Client: The target is small ribosomal subunit protein uS8 from Borreliella burgdorferi: MAITYSIGDMLTKLRNASRVGHGSVDLKMSNMNKSILNILKEEGYIKDFNFLEKKGIAFIRVLLKYDNKRNPVINKIDAISTPGRKIYSSYRNMPRIKNGYGILIISSSQGVITGKEAKDKKIGGELICSVW

The starting design is a 79-residue minibinder: SPREEFNRLMRSGRATPAQIADVSRREIAELEAEIAAVPDQDSERARRLRIVLELFQLWLAAAERGDFDNHFGDGRRSR

How does it sit?

Consultant: Every structure and binding effect here is computed, with no experimental measurement behind it. The binder's first helix lies along target residues 85 to 89. Its second offers Glu27 and Glu34 to target Arg85. Its third runs from target Thr12 and Arg15 across a hydrophobic patch of Ile80, Ile87, Pro95 and Leu127, and its fourth reaches target Arg92 and Asn93.

Client: The first round is Gly73Asp, in the fourth helix. Does it undermine what the starting design does well?

Consultant: No, it is predicted to build on it, and becomes the running best. Gly73 only grazes target residues 122 to 124, while Asp73 has no lasting partner and the pose shifts. The contacts don't explain the gain.

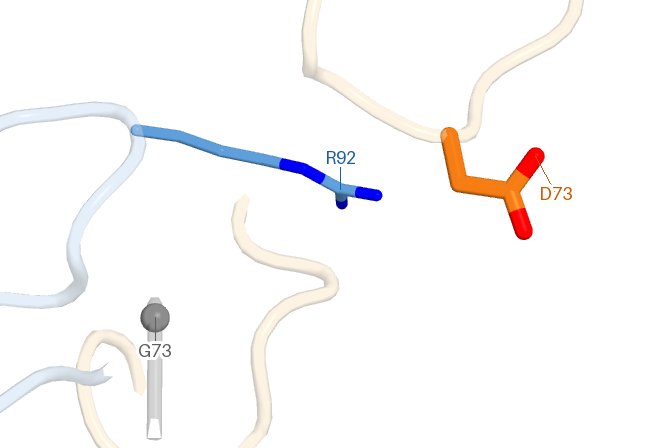
Gly73Asp near target Arg92, with the old binder laid onto the new pose, the old side chain gray, the new one orange and target residues blue. Only one of the repeated predictions is pictured each time, with dashes for its possible hydrogen bonds; the text counts only contacts that most of the models share.

Client: Is binding enhanced by Arg77Pro, in the binder's tail?

Consultant: No, predicted binding is essentially unaltered, so the swap is left out. Arg77 has no steady partner, and proline merely brushes target Arg92. Binder His71 gains a hydrogen bond to that arginine while binder Phe56 leaves target Ile87, changes that may offset each other.

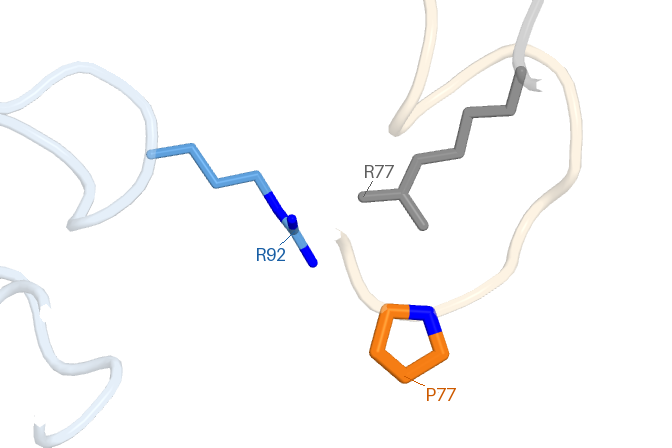
Arg77Pro beside target Arg92, with the old binder laid onto the new pose.

Client: With Trp59Asn/Asp73Tyr, in the third and fourth helices, is binding tightened or loosened?

Consultant: Greatly loosened, by the look of the prediction. Trp59 covers target Ile87, Pro95 and Leu127 and hydrogen-bonds to the Asn93 backbone. In a different pose, Asn59 only hydrogen-bonds to Asn93, and Tyr73 rests against target Ser89 and Ser90. Losing the large ring over a hydrophobic patch is a likely cost, though the swaps aren't separated.

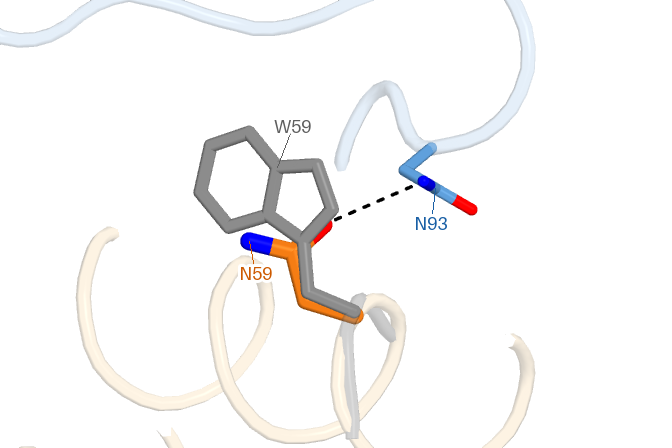
Trp59Asn with target Asn93, the old binder laid onto the new pose.

Client: Is binding gained or reduced with Arg47Met, in the third helix?

Consultant: Sharply reduced, as computed. Arg47 lies against target Arg15, despite their like charges, and forms a salt bridge with target Asp78. Methionine holds neither, and new contacts from binder Glu44 and Arg48 don't compensate. This charged surface may be a poor home for a greasy side chain.

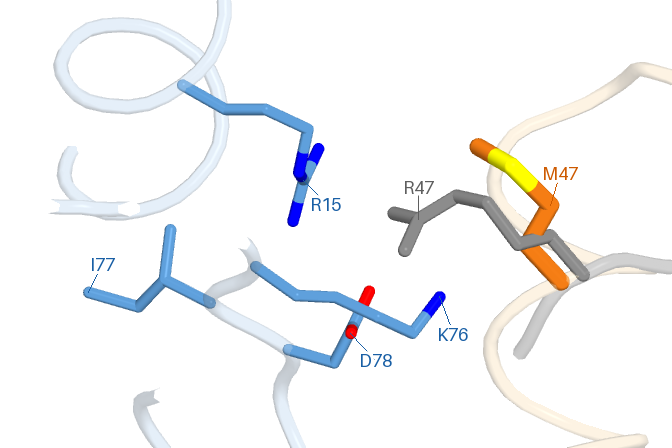
Arg47Met among target Arg15, Lys76, Ile77 and Asp78.

Client: Does Leu49Phe/Phe56Leu, both in the third helix, undermine the running best?

Consultant: Yes, severely, in the prediction. Beforehand, Leu49 skims target Arg85 and Phe56 leans on target Ile87. Afterward the binder can't be placed reliably, so there are no new contacts to interpret and neither swap can be singled out.

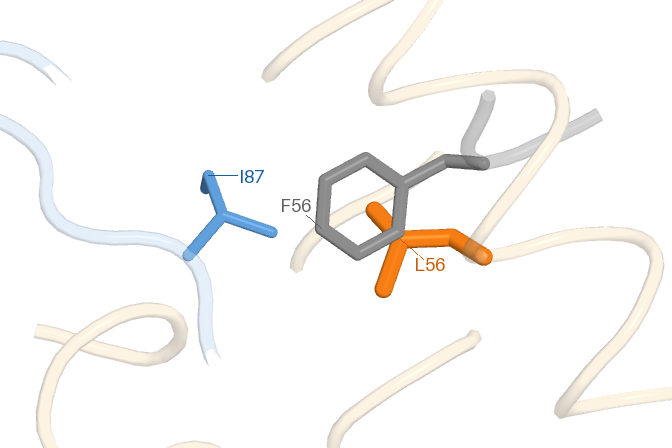
Phe56Leu next to target Ile87.

Client: Is binding enhanced by Glu27Asn/Arg48Gln, in the second and third helices?

Consultant: Yes, it is predicted to be enhanced, and both swaps join Asp73 in the running best. Asn27 gives up the glutamate's salt bridge with target Arg85. Arg48 hardly reaches target Ala79 and Thr82, whereas Gln48 settles against Thr82 and hydrogen-bonds to the target's Ile80 backbone. A neutral amide plausibly suits that exposed backbone, but the credit belongs to the pair.

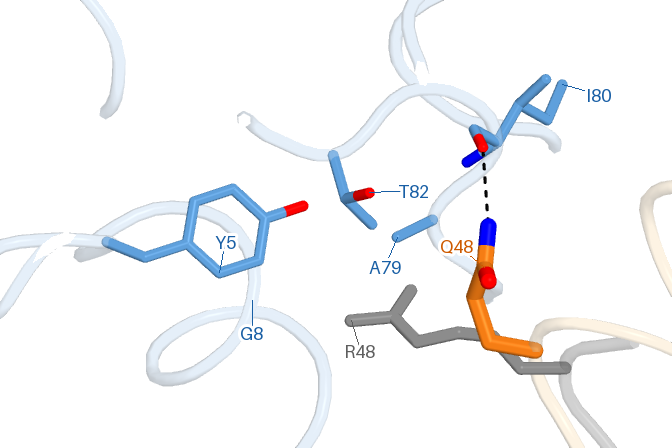
Arg48Gln with target Tyr5, Gly8, Ala79, Ile80 and Thr82.

Client: With Gln48Leu/Glu54Gln, both in the third helix, is binding tightened or loosened?

Consultant: Much loosened, the modelling suggests. Leu48 touches target Ile80, but its side chain cannot make glutamine's hydrogen bond. Position 54 goes from grazing target Lys76 to meeting Pro95 and hydrogen-bonding to the Arg96 backbone, in a different pose. Losing the anchor at 48 may matter, though either swap could be responsible.

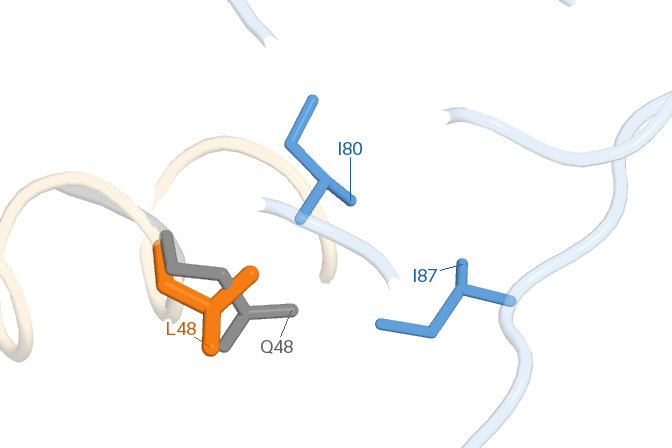
Gln48Leu near target Ile80 and Ile87, with the old binder laid onto the new pose.

Client: Is binding gained or reduced with Arg3Glu/Asn7Leu, in the first helix?

Consultant: Predicted binding is heavily reduced. Glu3 turns a like-charge encounter with target Arg85 into a salt bridge, but loses arginine's hydrogen bond to the target's Lys86 backbone. Leu7 still touches target Tyr88, without asparagine's bonds to the Lys86 and Tyr88 backbone, and the pose shifts. Those backbone bonds seem worth more than the new charge pair.

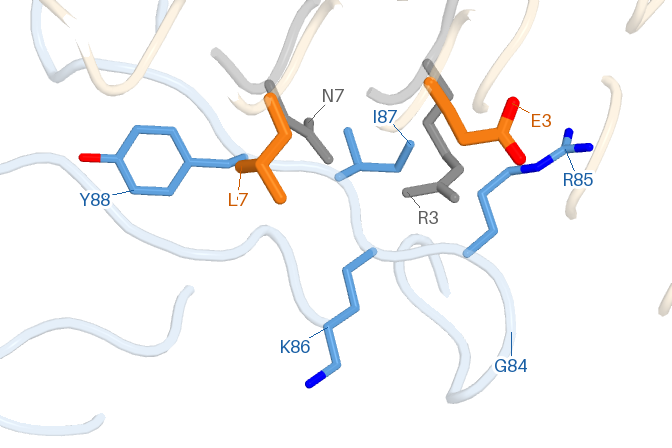
Arg3Glu/Asn7Leu along target Gly84, Arg85, Lys86, Ile87 and Tyr88.

Client: Does Phe56Leu/Leu58Asn, in the third helix, undermine the running best?

Consultant: Yes, it is expected to undermine it badly. Leu56 loses phenylalanine's contact with target Ile87, and Asn58 loses leucine's faint one with target Arg96. The pose shifts and binder Met10 leaves target Tyr88. Both variants carrying Leu56 fare poorly, which suggests the ring matters, but each includes another swap.

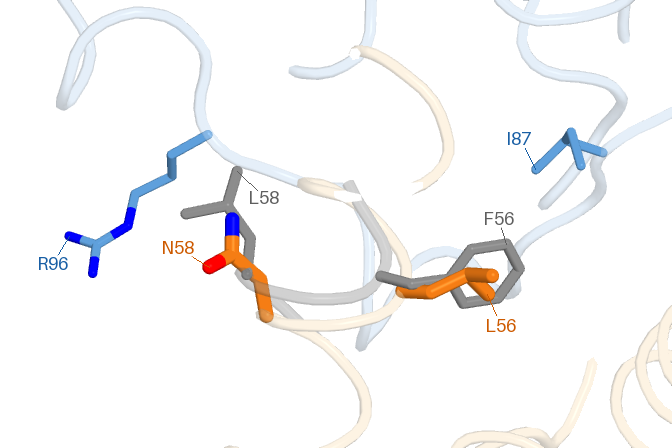
Phe56Leu/Leu58Asn with target Ile87 and Arg96.

Client: Is binding enhanced by Asn70Gln, in the fourth helix?

Consultant: No, it is computed to be essentially unaltered, and Asn70 stays. A glancing contact with target Lys119 becomes a glancing one with target Arg96. Neither amide appears to contribute much from this edge of the interface.

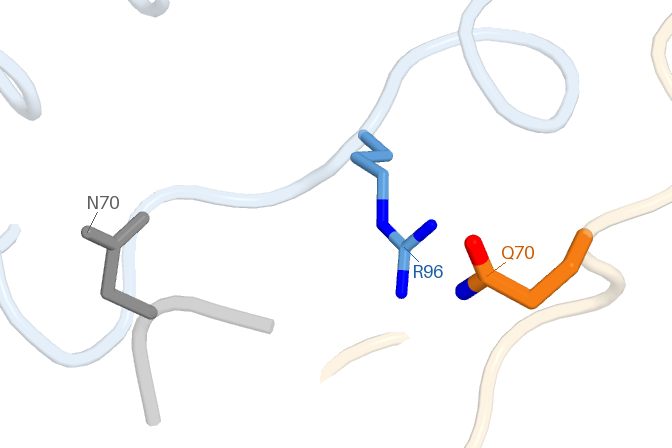
Asn70Gln near target Arg96, with the old binder laid onto the new pose.

Client: With Arg11Ser, in the first helix, is binding tightened or loosened?

Consultant: Loosened a great deal, going by the prediction. Arginine's long side chain lies against target Tyr88, which serine scarcely reaches. Neighboring binder Met10 also loses its packing with target Tyr88 and Ser89, though it gains a backbone hydrogen bond with Ser90. Arg11 may help seat this whole stretch of helix.

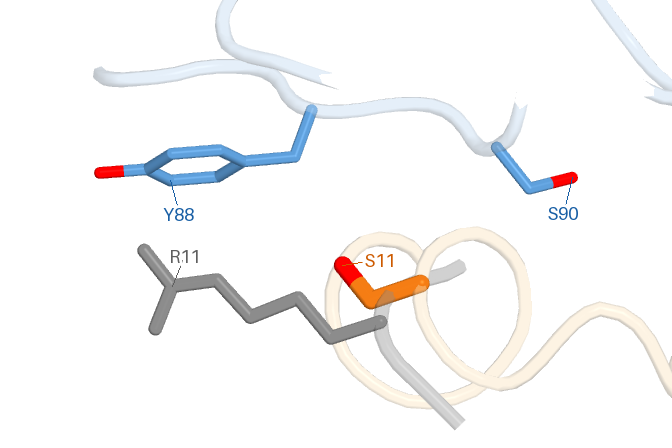
Arg11Ser with target Tyr88 and Ser90.

Client: Is binding gained or reduced with Met10Ile, next door?

Consultant: Reduced, in the model. Met10 spans target Tyr88, Ser89 and Asn93, while the shorter, branched isoleucine misses Asn93. The pose shifts, adding polar contacts with target Arg85 and Thr12 but parting binder Leu55 from target Ile80 and binder Trp59 from target Pro95. Methionine's flexible reach probably keeps that hydrophobic packing aligned.

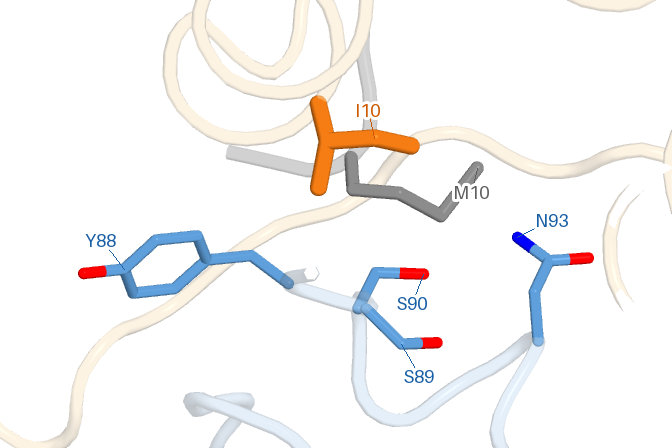
Met10Ile with target Tyr88, Ser89, Ser90 and Asn93.

Client: Does Asn7Met, in the same helix, undermine the running best?

Consultant: Yes, predicted binding weakens. Methionine lies against target Ile87 and Tyr88 but forfeits the hydrogen bonds to the Lys86 and Tyr88 backbone. Binder Arg47 and Gln48 lose some packing too. Together with the Leu7 variant, this lone swap suggests that hydrophobic contact can't replace the amide here.

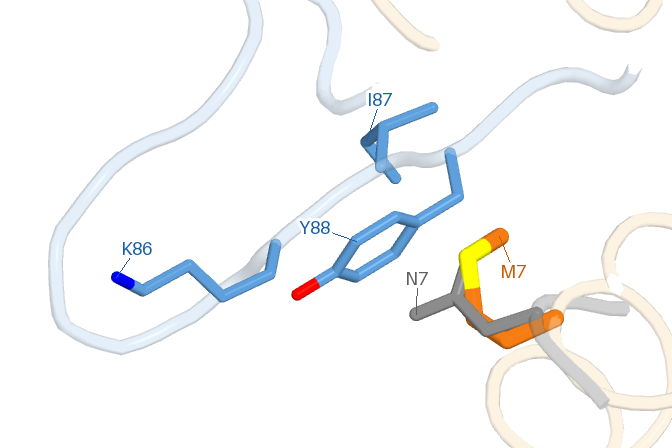
Asn7Met beside target Lys86, Ile87 and Tyr88.

Client: Is binding enhanced by Ile51Ala, in the third helix?

Consultant: Yes, it is enhanced as computed, and Ala51 enters the running best. Both side chains touch target Asp78. With alanine, binder Glu30 gains a salt bridge to target Arg85 and binder Glu44 hydrogen-bonds and nestles against target Thr12, although binder Arg47 loses its bridge to Asp78. Less hydrophobic bulk beside that aspartate may let the helix settle better.

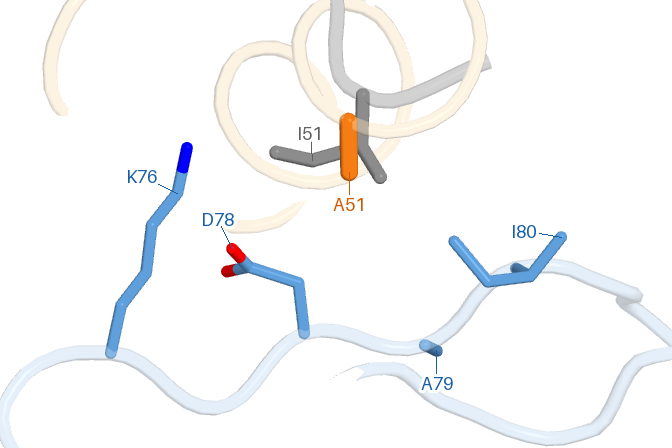
Ile51Ala with target Lys76, Asp78, Ala79 and Ile80.

Client: With Arg11Ile/Val52Glu, in the first and third helices, is binding tightened or loosened?

Consultant: Substantially loosened, to judge from the model. Ile11 still meets target Tyr88, but binder Met10 loses it, as with Ser11. Val52 sits against target Ile80 and Ile87; glutamate keeps only Ile87 and pairs with target Arg85. The pose shifts, costing binder Glu30 its salt bridge and Glu44 its Thr12 hydrogen bond. A charge may disturb the hydrophobic patch, though losing Arg11 could suffice.

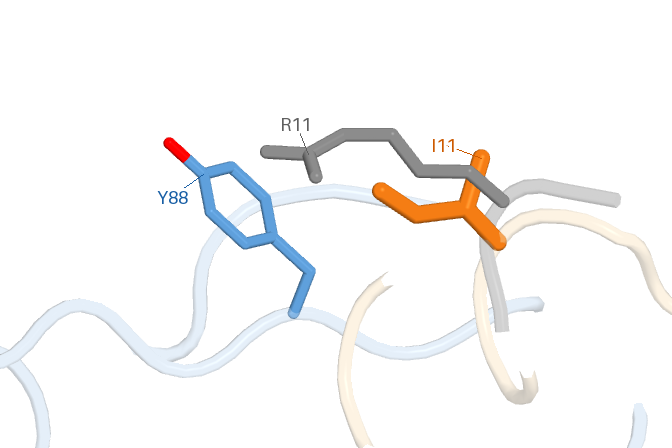
Arg11Ile against target Tyr88.

Client: Is binding gained or reduced with Glu44Trp, at the start of the third helix?

Consultant: Neither; predicted binding is about unchanged, so Glu44 remains. Glutamate hydrogen-bonds to target Thr12 and forms a salt bridge with Arg15. Tryptophan instead spreads over target Met1, Tyr5, Gly8 and Thr82. Broad packing apparently makes up for the lost polar bonds.

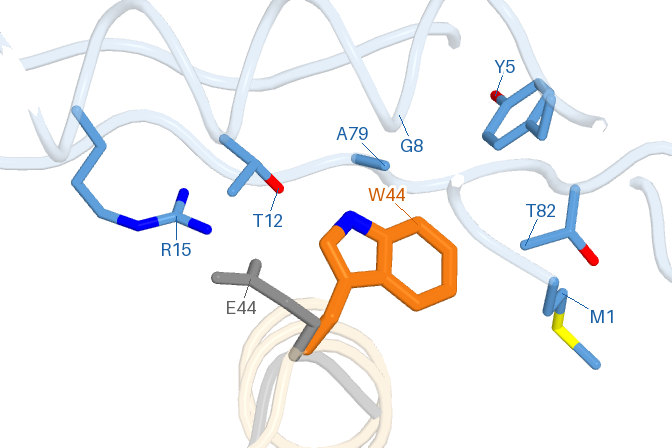
Glu44Trp among target Met1, Tyr5, Gly8, Thr12, Arg15, Ala79 and Thr82.

Client: Does Asp69Ser, in the fourth helix, undermine the running best?

Consultant: No, it keeps pace in the prediction, without being adopted. Asp69 pairs with target Arg92 in the starting design, but has no stable partner in the running best, and neither does serine. There seems little left to lose here.

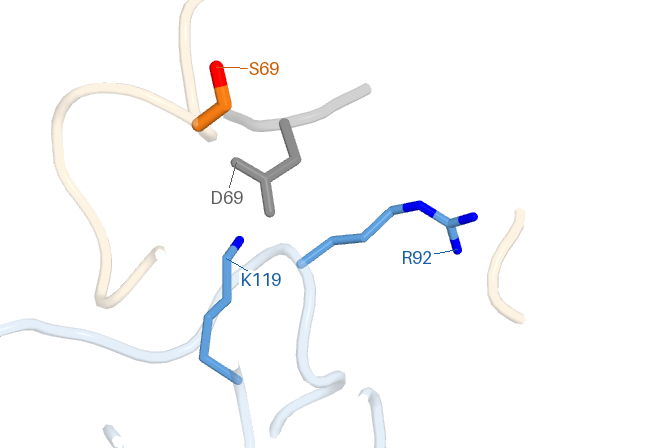
Asp69Ser near target Arg92 and Lys119.

Client: Is binding enhanced by Arg47Glu, in the third helix?

Consultant: No, it is expected to be essentially unaltered, and Arg47 stays. Arginine sits near like charges, target Arg15 and Arg19; glutamate sits near another, target Asp78. Binder Gln48 gains a bond to the target's Ala79 backbone but leaves Thr82, and binder Glu54 loses a salt bridge with target Lys76. Either charge seems tolerable, unlike methionine, though that swap comes earlier, with Ile51 and the Asp78 bridge still present.

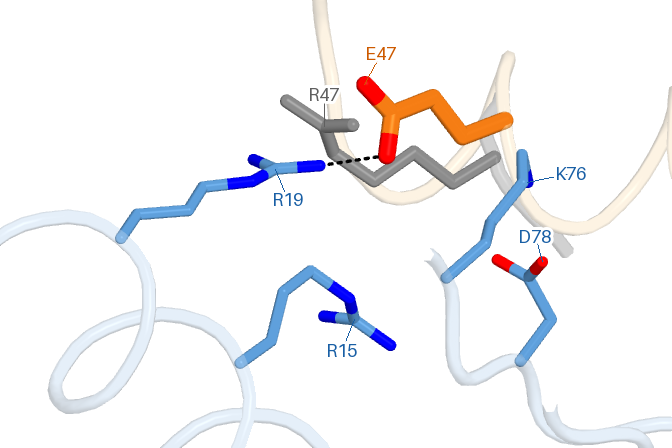
Arg47Glu among target Arg15, Arg19, Lys76 and Asp78.

Client: Which design is best overall?

Consultant: The one carrying Glu27Asn/Arg48Gln/Ile51Ala/Gly73Asp, with a confidently modelled interface and far better predicted binding than the start: SPREEFNRLMRSGRATPAQIADVSRRNIAELEAEIAAVPDQDSERARQLRAVLELFQLWLAAAERGDFDNHFDDGRRSR

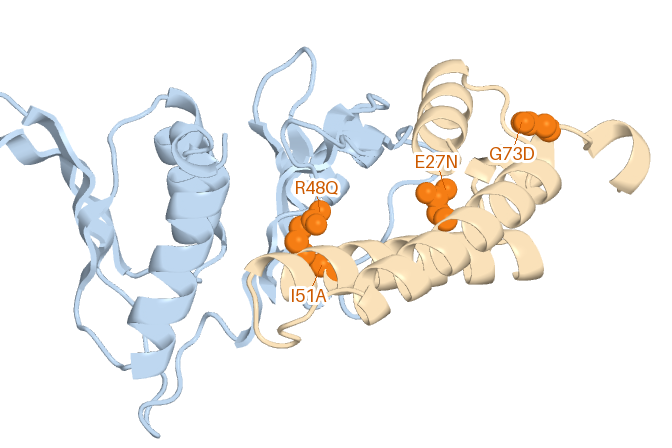
The whole final complex, with the target pale blue, the binder pale orange and side chains that differ from the start as orange spheres.

Client: What does this target want from a binder?

Consultant: The predictions favor a first helix with Asn7 bonding to the target's Lys86 and Tyr88 backbone, and long side chains, Met10 and Arg11, against target Tyr88. In the third helix they favor hydrophobic Val52, Leu55 and Trp59 over target Ile80, Ile87, Pro95 and Leu127, and a small residue at 51 beside target Asp78. Gln48 and Phe56 also look worth keeping, though that evidence comes from paired swaps.

Around the rim, binder Glu30 and Glu34 pair with target Arg85, and Glu54 with target Lys76. Position 44 accepts glutamate or tryptophan, 47 accepts either charge, and 69, 70 and 77 tolerate the swaps tried. The predictions argue against hydrophobic replacements at 7 or 47, shorter side chains at 10 or 11, and probably polar ones at 52 or 59. A new salt bridge seems a poor trade for backbone hydrogen bonds or central packing.